Q: The target is an ABM domain-containing protein: MTNFGLFVRFTLREGAGEAFDALMRETTAAIQAHEPGTLVYACHQVEGAPNERIFYELYADLDAFEEHERQPHTQHFLAERTKHVEKTEVDRLQPYAGKYPTGDEA

The starting nanobody, numbered sequentially rather than by an antibody scheme, is: QVQLVESGGGLVQPGGSLRLSCAASGFTFSNYATSWVRQAPGEGFEWVSSIGYSGYTYDGDSAKGRFTTSRDDAKNTLYLQMSNLQPEDTGVYYCATSFRALDILAFQSWGQGTQVTVSS

Co-folded model of the target and the binder:
């Protein structure tokens, strides 16, 4: 019933941007293939901050989020990212308005 | 204002059991995933286990088969039932909260810890 949203900020280790982005291309391909309940998983470079990345994640509900957390590709990402990430900050989001690229319903 | 207070640690013989509790206050406990993390003397933090919003548990290698993690949202309390304890389980055990269960780098609030000592 209620979408589950996260805003994630990564501070990358010096020089790790290309390796991190390659890992995320692999991870997002697996999300696209296996996670129908993951509505948005968007990875962003931050202009003016080359060692930062910001993800927006939106799941259909809490069950969909926990299904994402249990996936082998998610666990692989979490294991591998320690090579590239110095710090992670997460905010839980409560949607109140917006336009989404897919799945629009009245 | 946010507080996490661990209890239940102590001295136990090898093979023994302990039950740790983490009492939470100052926030809406049910809005968070919760985790146990431990630190042996002179070492870094080791993730022990996490429990998600629906009660689904995730166990680190050290916890599999021996430790059971649970939560009681009505009491704002996280539990760790430990069995078959061994000397290598000695350390300070912390509880922590986060919006996702598996990322120790993203843990937001931490308790002060409770000491577990396993020795003859």
């Amino acid at each position: 019933m209620t979408n589950f949203g996260l805003f994630v900020r990564f501070t990358l280790r010096e020089g790790a941007g290309e390796a991190f982005d390659a890992l995320m291309r692999e991870t997002t391909a697996a999300i696209q293939a296996h996670e129908p309940g993951t509505l948005v998983y968007a990875c962003h470079q931050v202009e003016g901050a080359p060692n930062e990345r910001i993800f927006y994640e939106l799941y259909a509900d809490l069950d969909a989020f926990e299904e994402h957390e249990r996936q082998p590709h998610t666990q692989h990402f979490l294991a591998e990212r320690t090579k590239h990430v110095e710090k992670t900050e997460v905010d839980r989001l409560q949607p109140y308005a917006g336009k989404y690229p897919t799945g629009d319903e009245a | 204002q946010v507080q996490l207070v661990e209890s239940g640690g102590g001295l136990v013989q090898p093979g023994g059991s302990l039950r740790l509790s983490c009492a939470a206050s100052g926030f809406t406990f049910s809005n968070y995933a919760t985790s146990w993390v431990r630190q042996a003397p002179g070492e870094g933090f080791e993730w022990v286990s996490s429990i998600g919003y629906s009660g689904y548990t995730y166990d680190g290698d050290s916890a599999k088969g021996r430790f059971t993690t649970s939560r009681d949202d009505a009491k704002n309390t996280l539990y760790l039932q430990m069995s078959n304890l061994q000397p290598e389980d000695t350390g300070v055990y912390y509880c922590a909260t986060s919006f996702r269960a598996l990322d120790i780098l993203a843990f937001q609030s931490w308790g002060q810890g409770t000491q577990v000592t396993v020795s003859s």

A: The structures are models, so every effect on binding described here is a prediction, not a measurement.

Q: The first design changes the binder's isoleucine 104 to glutamine and leucine 105 to glutamate, both in CDR3. Ile104 only grazes target Arg81, while Leu105 packs against Arg81 and Val85. What happens?

A: The pair is expected to reduce affinity, so the starting nanobody remains the parent. Gln104 has no steady contact, and Glu105 only brushes target Thr88. A charged side chain is probably a poor substitute for leucine against valine.

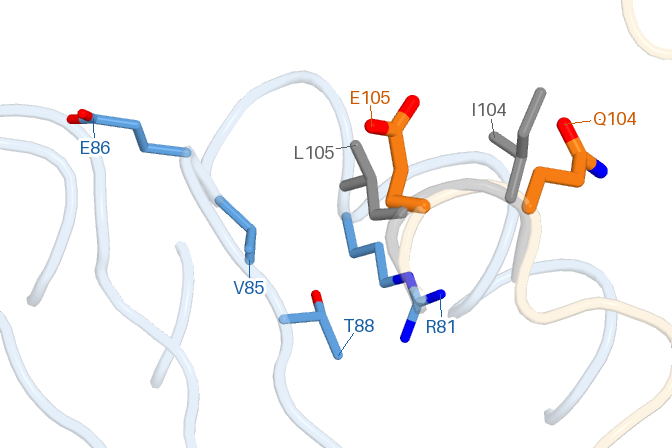
Isoleucine 104 to glutamine and leucine 105 to glutamate near target Arg81, Val85 and Thr88, with old side chains gray, new ones orange and target residues blue. The close-ups each come from a single predicted structure, whose polar contacts are dashed; the text counts only contacts that most of the models share.

Q: What about asparagine 31 to tyrosine with arginine 100 to isoleucine? Asn31, in CDR1, makes a backbone hydrogen bond to target Arg92. Arg100 forms salt bridges with target Glu57 and Glu69 and rests against Phe65.

A: These are expected to enhance affinity, and both are carried forward. Tyr31 keeps the backbone bond, and Ile100 packs against target Leu6 and Val90. Burying nonpolar surface may outweigh the lost salt bridges, though either mutation could be responsible.

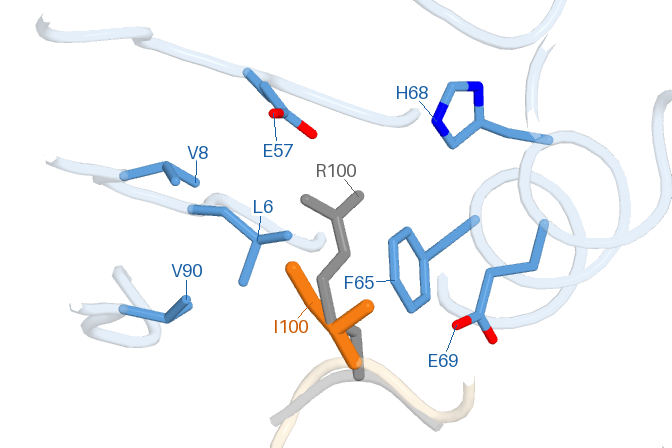
Arginine 100 to isoleucine among target Leu6, Glu57, Phe65, Glu69 and Val90.

Q: Next come tyrosine 56 to glutamate and aspartate 103 to leucine. Tyr56, in CDR2, lies against target Arg70; Asp103 touches target Leu78 and forms a salt bridge with Arg81.

A: Expected affinity drops sharply, and the model cannot place the binder reliably. Losing both a ring against one arginine and a charge pair with another is a plausible cause.

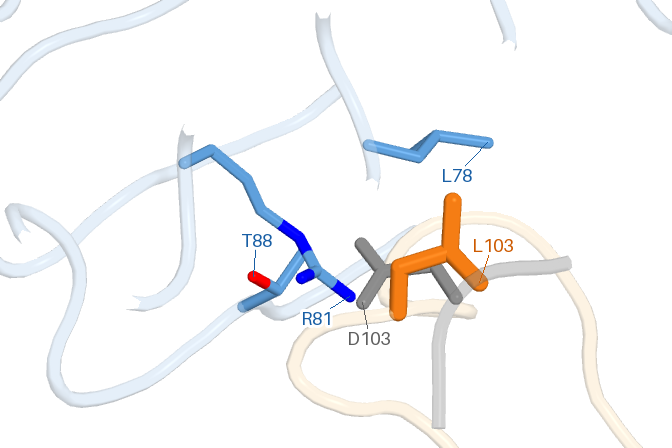
Aspartate 103 to leucine, overlaid on the parent's pose, with target Leu78, Arg81 and Thr88.

Q: Suppose aspartate 103 to valine accompanies alanine 106 to valine. Asp103 has that salt bridge, and Ala106 sits against target Thr88.

A: A large reduction in affinity is expected, with no dependable binding pose. Valine cannot pair with Arg81, and at 106 it may be too bulky.

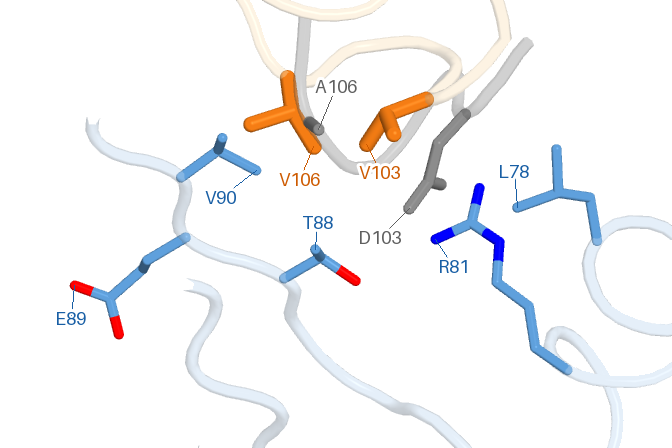
Aspartate 103 to valine and alanine 106 to valine near target Leu78, Arg81 and Thr88.

Q: How do serine 54 to phenylalanine and tyrosine 56 to phenylalanine fare? Ser54 hydrogen-bonds to target Glu66 through backbone and side chain, and Tyr56 packs against target Arg70.

A: They are expected to reduce affinity. Phe54 reaches target Leu62 and Asp63 but loses the hydrogen bonds, while Phe56 only skims Glu66 and Arg70. This charged stretch of helix seems to prefer hydroxyl-bearing partners.

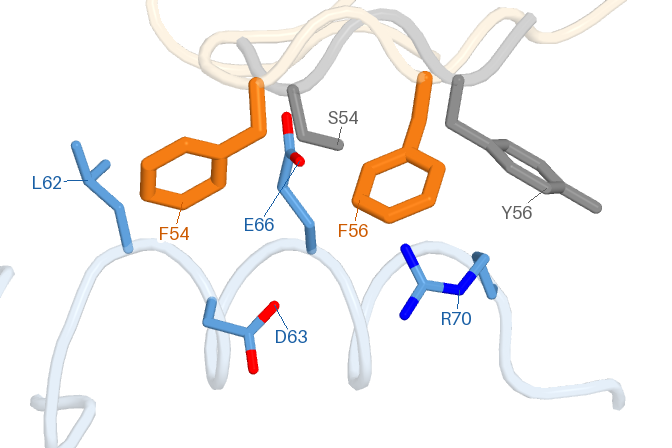
Serine 54 and tyrosine 56, each changed to phenylalanine, beside target Leu62, Asp63, Glu66 and Arg70.

Q: And tyrosine 31 to tryptophan with phenylalanine 99 to aspartate? Tyr31 has the backbone bond to target Arg92, and Phe99 covers target Val90, Asp91 and Arg92.

A: The expected effect is reduced affinity. Trp31 keeps its bond and Asp99 gains a salt bridge to Arg92, but the packing on Val90 and Asp91 disappears, as does binder Gln108's hydrogen bond to the Val90 backbone. Broad coverage of this strand probably matters more than a charge pair.

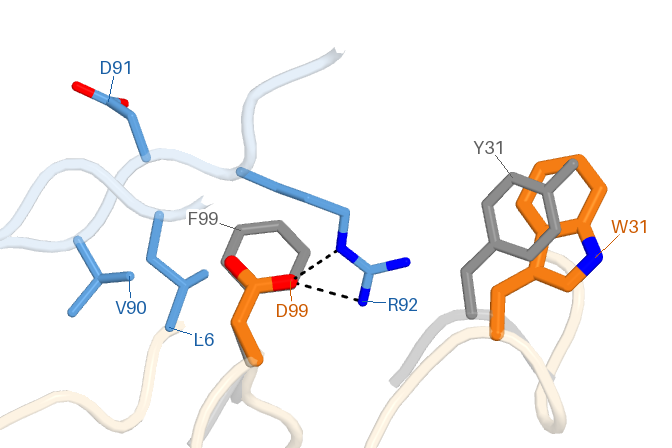
Phenylalanine 99 to aspartate and tyrosine 31 to tryptophan near target Val90, Asp91 and Arg92.

Q: Consider tyrosine 53 to phenylalanine with tyrosine 58 to arginine. Tyr53 nestles among target Phe4, Leu62, Phe65 and Glu66, with a backbone bond to Glu66. Tyr58 lies against target Arg70.

A: Together they are expected to reduce affinity greatly, and no credible pose emerges. Arg58 could repel Arg70, and the missing hydroxyl at 53 may also matter.

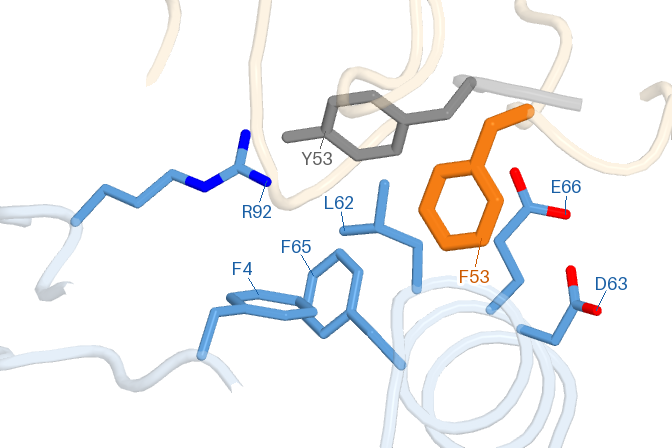
Tyrosine 53 to phenylalanine among target Phe4, Leu62, Phe65 and Glu66.

Q: What does leucine 102 to methionine do alone? Leu102 contacts target Leu78.

A: It is expected to enhance affinity and joins the parent. Met102 touches both Leu78 and target Glu69, while binder Ile100 shifts from target Leu6 and Val90 to Phe65. The longer, flexible side chain probably spans this helical surface better.

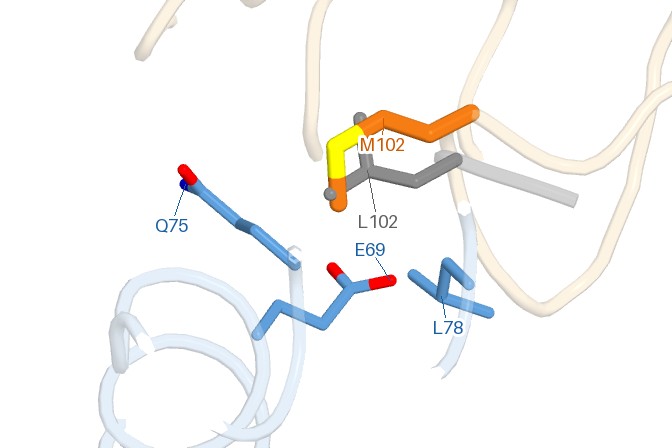
Leucine 102 to methionine with target Glu69, Gln75 and Leu78.

Q: Now tyrosine 53 to phenylalanine comes with alanine 101 to arginine. Tyr53 occupies its largely hydrophobic patch, and Ala101 makes a backbone hydrogen bond to target Glu69.

A: Affinity is expected to fall steeply, and the binder's placement becomes uncertain. Arginine might complement the glutamate's charge, but there may be no room for it.

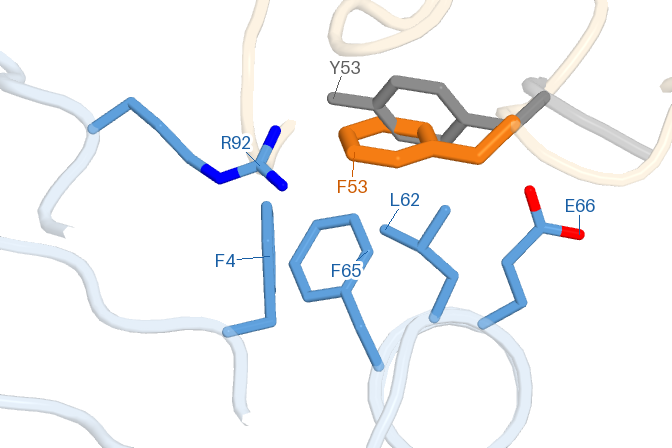
Tyrosine 53 to phenylalanine near target Phe4, Leu62, Phe65, Glu66 and Arg92.

Q: What if the only mutation is alanine 101 to lysine, at that backbone contact with target Glu69?

A: This alone is expected to reduce affinity severely, leaving no reliable pose. With the backbone so close to the target, a long side chain probably cannot fit, even with a complementary charge.

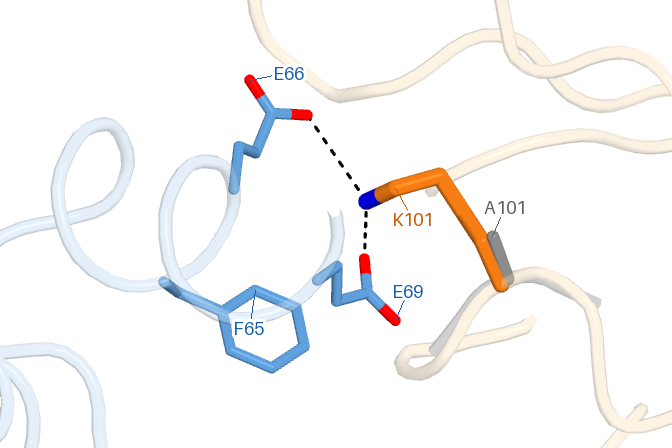
Alanine 101 to lysine beside target Phe65, Glu66 and Glu69.

Q: Take tyrosine 53 to phenylalanine with isoleucine 100 to leucine. Both original residues touch target Phe65.

A: Although both mutations are conservative, expected affinity is far lower and the pose is unresolved. Every design with Phe53 fares this way, which casts suspicion on it, but it never appears alone and the contacts do not explain the loss.

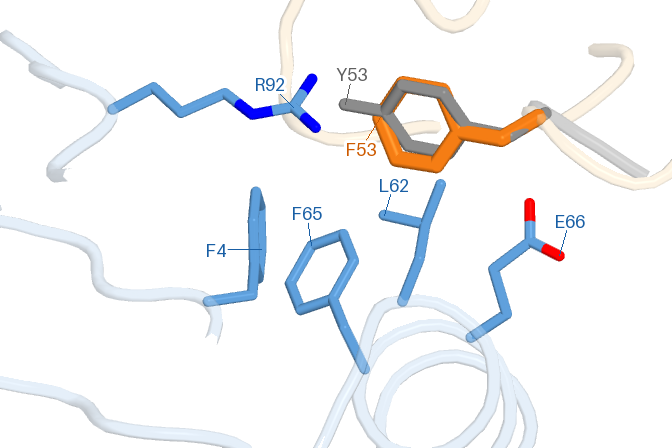
Tyrosine 53 to phenylalanine with target Phe4, Leu62, Phe65 and Glu66.

Q: How about isoleucine 100 to threonine and alanine 101 to serine? Ile100 rests on target Phe65, and Ala101 has its backbone bond to target Glu69.

A: The combination is expected to enhance affinity and becomes the parent. Thr100, beta-branched like isoleucine, stays on Phe65. Ser101 keeps the backbone bond and adds a side-chain hydrogen bond to Glu69. A small donor likely suits this tight spot, though the two effects cannot be separated.

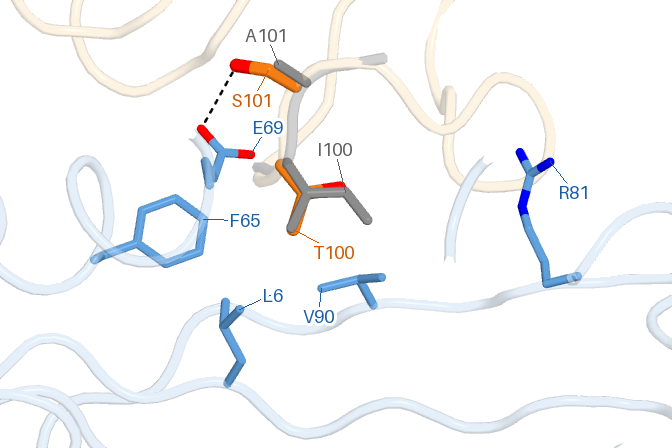
Isoleucine 100 to threonine and alanine 101 to serine near target Leu6, Phe65, Glu69 and Val90.

Q: Alanine 33 has no steady contact with the target. What follows from alanine 33 to methionine?

A: Expected affinity is about unchanged, and the mutation is not kept. Met33 reaches target Phe65, but binder Thr100 loses that contact and takes over Ser101's side-chain bond to target Glu69. The gains and losses appear to cancel.

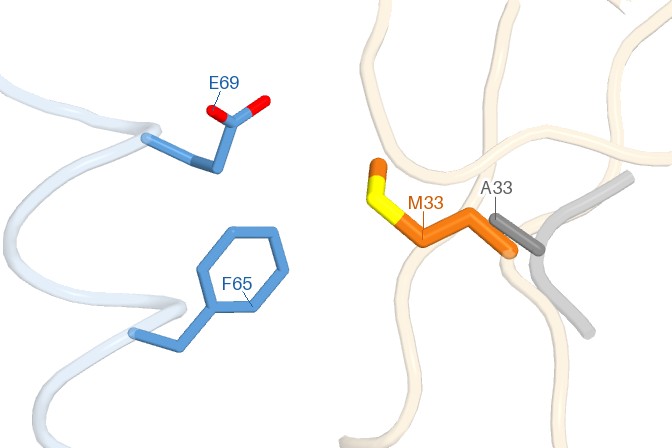
Alanine 33 to methionine beside target Phe65 and Glu69.

Q: And threonine 100 to serine with leucine 105 to tyrosine? Thr100 packs against target Phe65, and Leu105 against target Val85.

A: A steep reduction in affinity is expected, without a trustworthy pose. Serine lacks a methyl group to lay against Phe65, and tyrosine may crowd Val85.

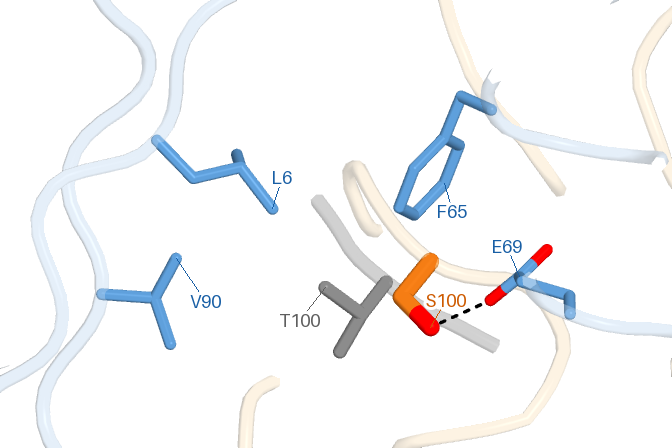
Threonine 100 to serine near target Leu6, Phe65, Glu69 and Val90.

Q: What about threonine 57 to valine, where the threonine makes no lasting target contact?

A: Affinity is expected to stay about the same, so Thr57 remains. Val57 also stays clear of the target, which probably explains the indifference, although binder Leu105 regains contact with target Arg81.

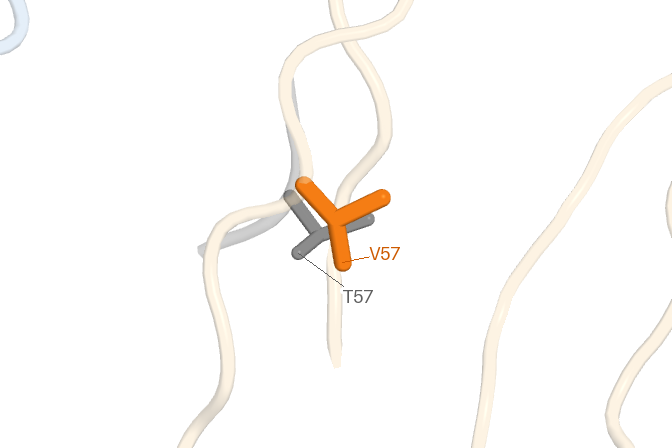
Threonine 57 to valine, with no target residue near enough to draw.

Q: Leucine 105 to glycine removes the side chain touching target Val85. What is the effect?

A: It is expected to reduce affinity. Gly105 merely grazes target Thr88. Together with the glutamate and tyrosine designs, this suggests that a medium-sized aliphatic side chain fits best.

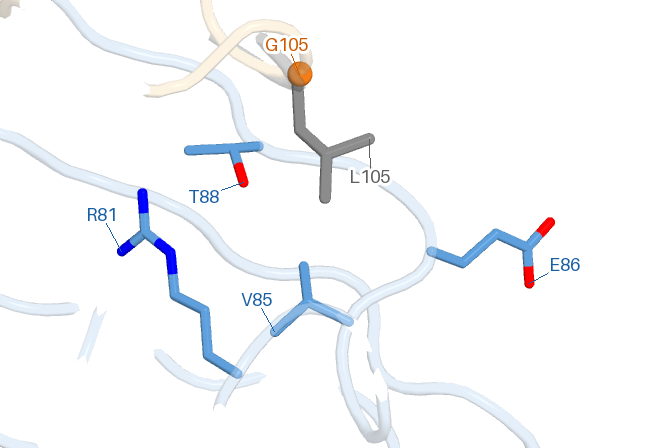
Leucine 105 to glycine with target Arg81, Val85, Glu86 and Thr88.

Q: Next are tyrosine 58 to serine and alanine 106 to valine. Tyr58 now lies across target Glu69 and Arg70, and Ala106 touches target Thr88.

A: These are expected to reduce affinity markedly, with no convincing pose. Serine cannot cover what the ring does, and valine may again crowd Thr88.

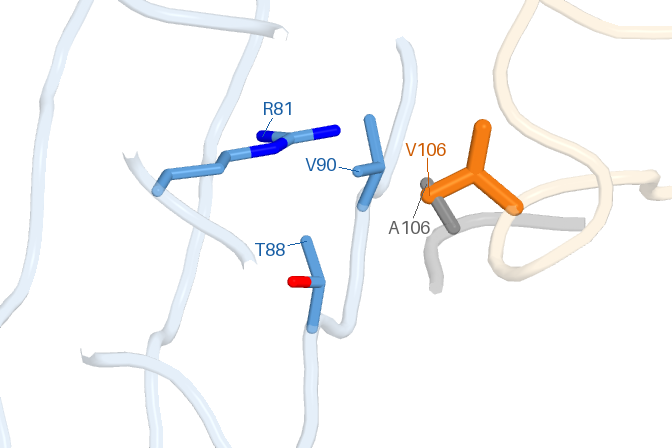
Alanine 106 to valine near target Arg81, Thr88 and Val90.

Q: What of tyrosine 56 to leucine with tyrosine 58 to glutamate? Both rings flank target Arg70, and Tyr58 also touches Glu69.

A: Much lower affinity is expected, and the model settles on no clear pose. Arg70 loses both aromatic partners, and Glu58 might be repelled by Glu69.

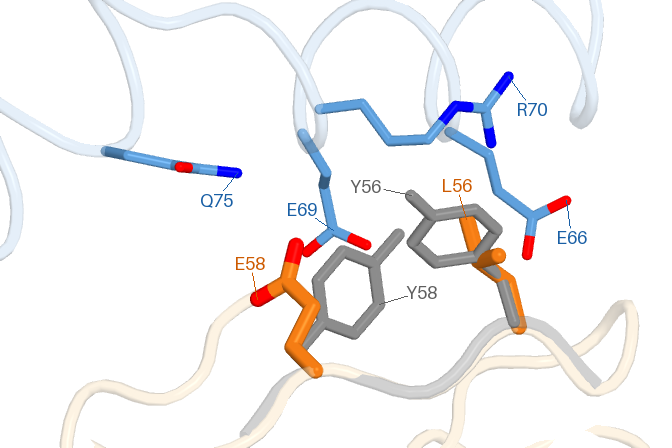
Tyrosine 58 to glutamate and tyrosine 56 to leucine, overlaid on the parent's pose, with target Glu66, Glu69 and Arg70.

Q: And phenylalanine 99 to leucine with aspartate 103 to asparagine? Phe99 spans target Val90 to Arg92, while Asp103 touches target Leu78 and pairs with Arg81.

A: Expected affinity falls sharply, and the pose is uncertain. Asparagine keeps aspartate's shape but not its charge, which points to the salt bridge, though the smaller Leu99 may share the blame.

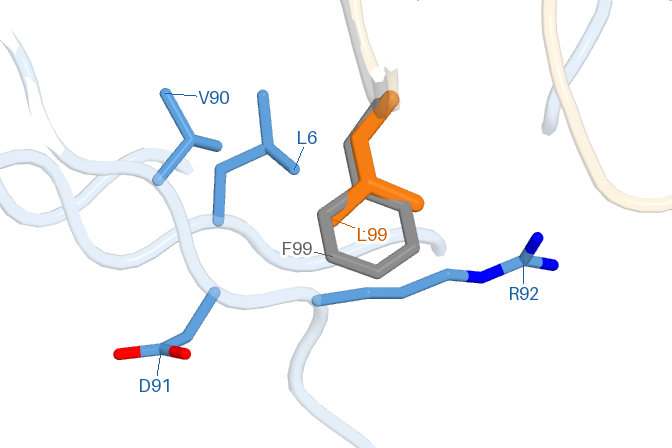
Phenylalanine 99 to leucine near target Leu6, Val90, Asp91 and Arg92.

Q: Which design is best overall?

A: The one carrying Tyr31, Thr100, Ser101 and Met102. It is expected to enhance affinity greatly over the start, although its modeled interface is only moderately confident.

Its sequence is: QVQLVESGGGLVQPGGSLRLSCAASGFTFSYYATSWVRQAPGEGFEWVSSIGYSGYTYDGDSAKGRFTTSRDDAKNTLYLQMSNLQPEDTGVYYCATSFTSMDILAFQSWGQGTQVTVSS

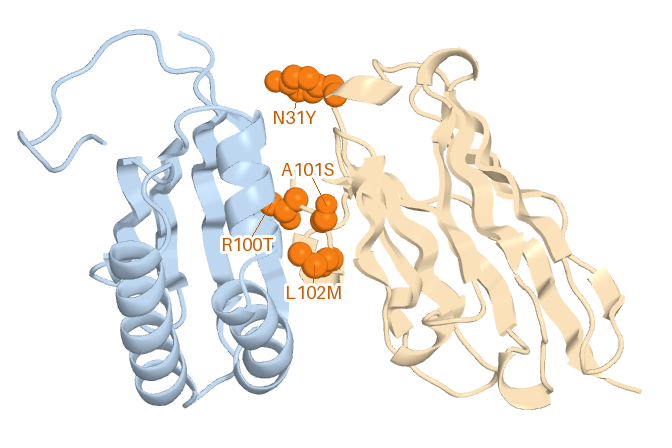
The final complex, with the target pale blue, the binder pale orange and side chains differing from the start as orange spheres.

Q: What does this target want from a binder?

A: In CDR2, the predictions favor Tyr53 against the target's Phe4, Leu62 and Phe65, Ser54 bonding to its Glu66, and tyrosines 56 and 58 around its Arg70. In CDR3, they favor aromatic Phe99 over target Val90 to Arg92, a compact beta-branched residue at 100 by Phe65, a small hydrogen-bond donor at 101 for Glu69, and flexible Met102 reaching Leu78. They also favor acidic Asp103 opposite target Arg81, aliphatic Leu105 on Val85 and small Ala106 on Thr88.

The predictions argue against long basic side chains at 101, removing the side chain at 105, neutralizing 103 and replacing the CDR2 tyrosines. Only lysine at 101 and glycine at 105 are isolated, so the other warnings rest on paired mutations.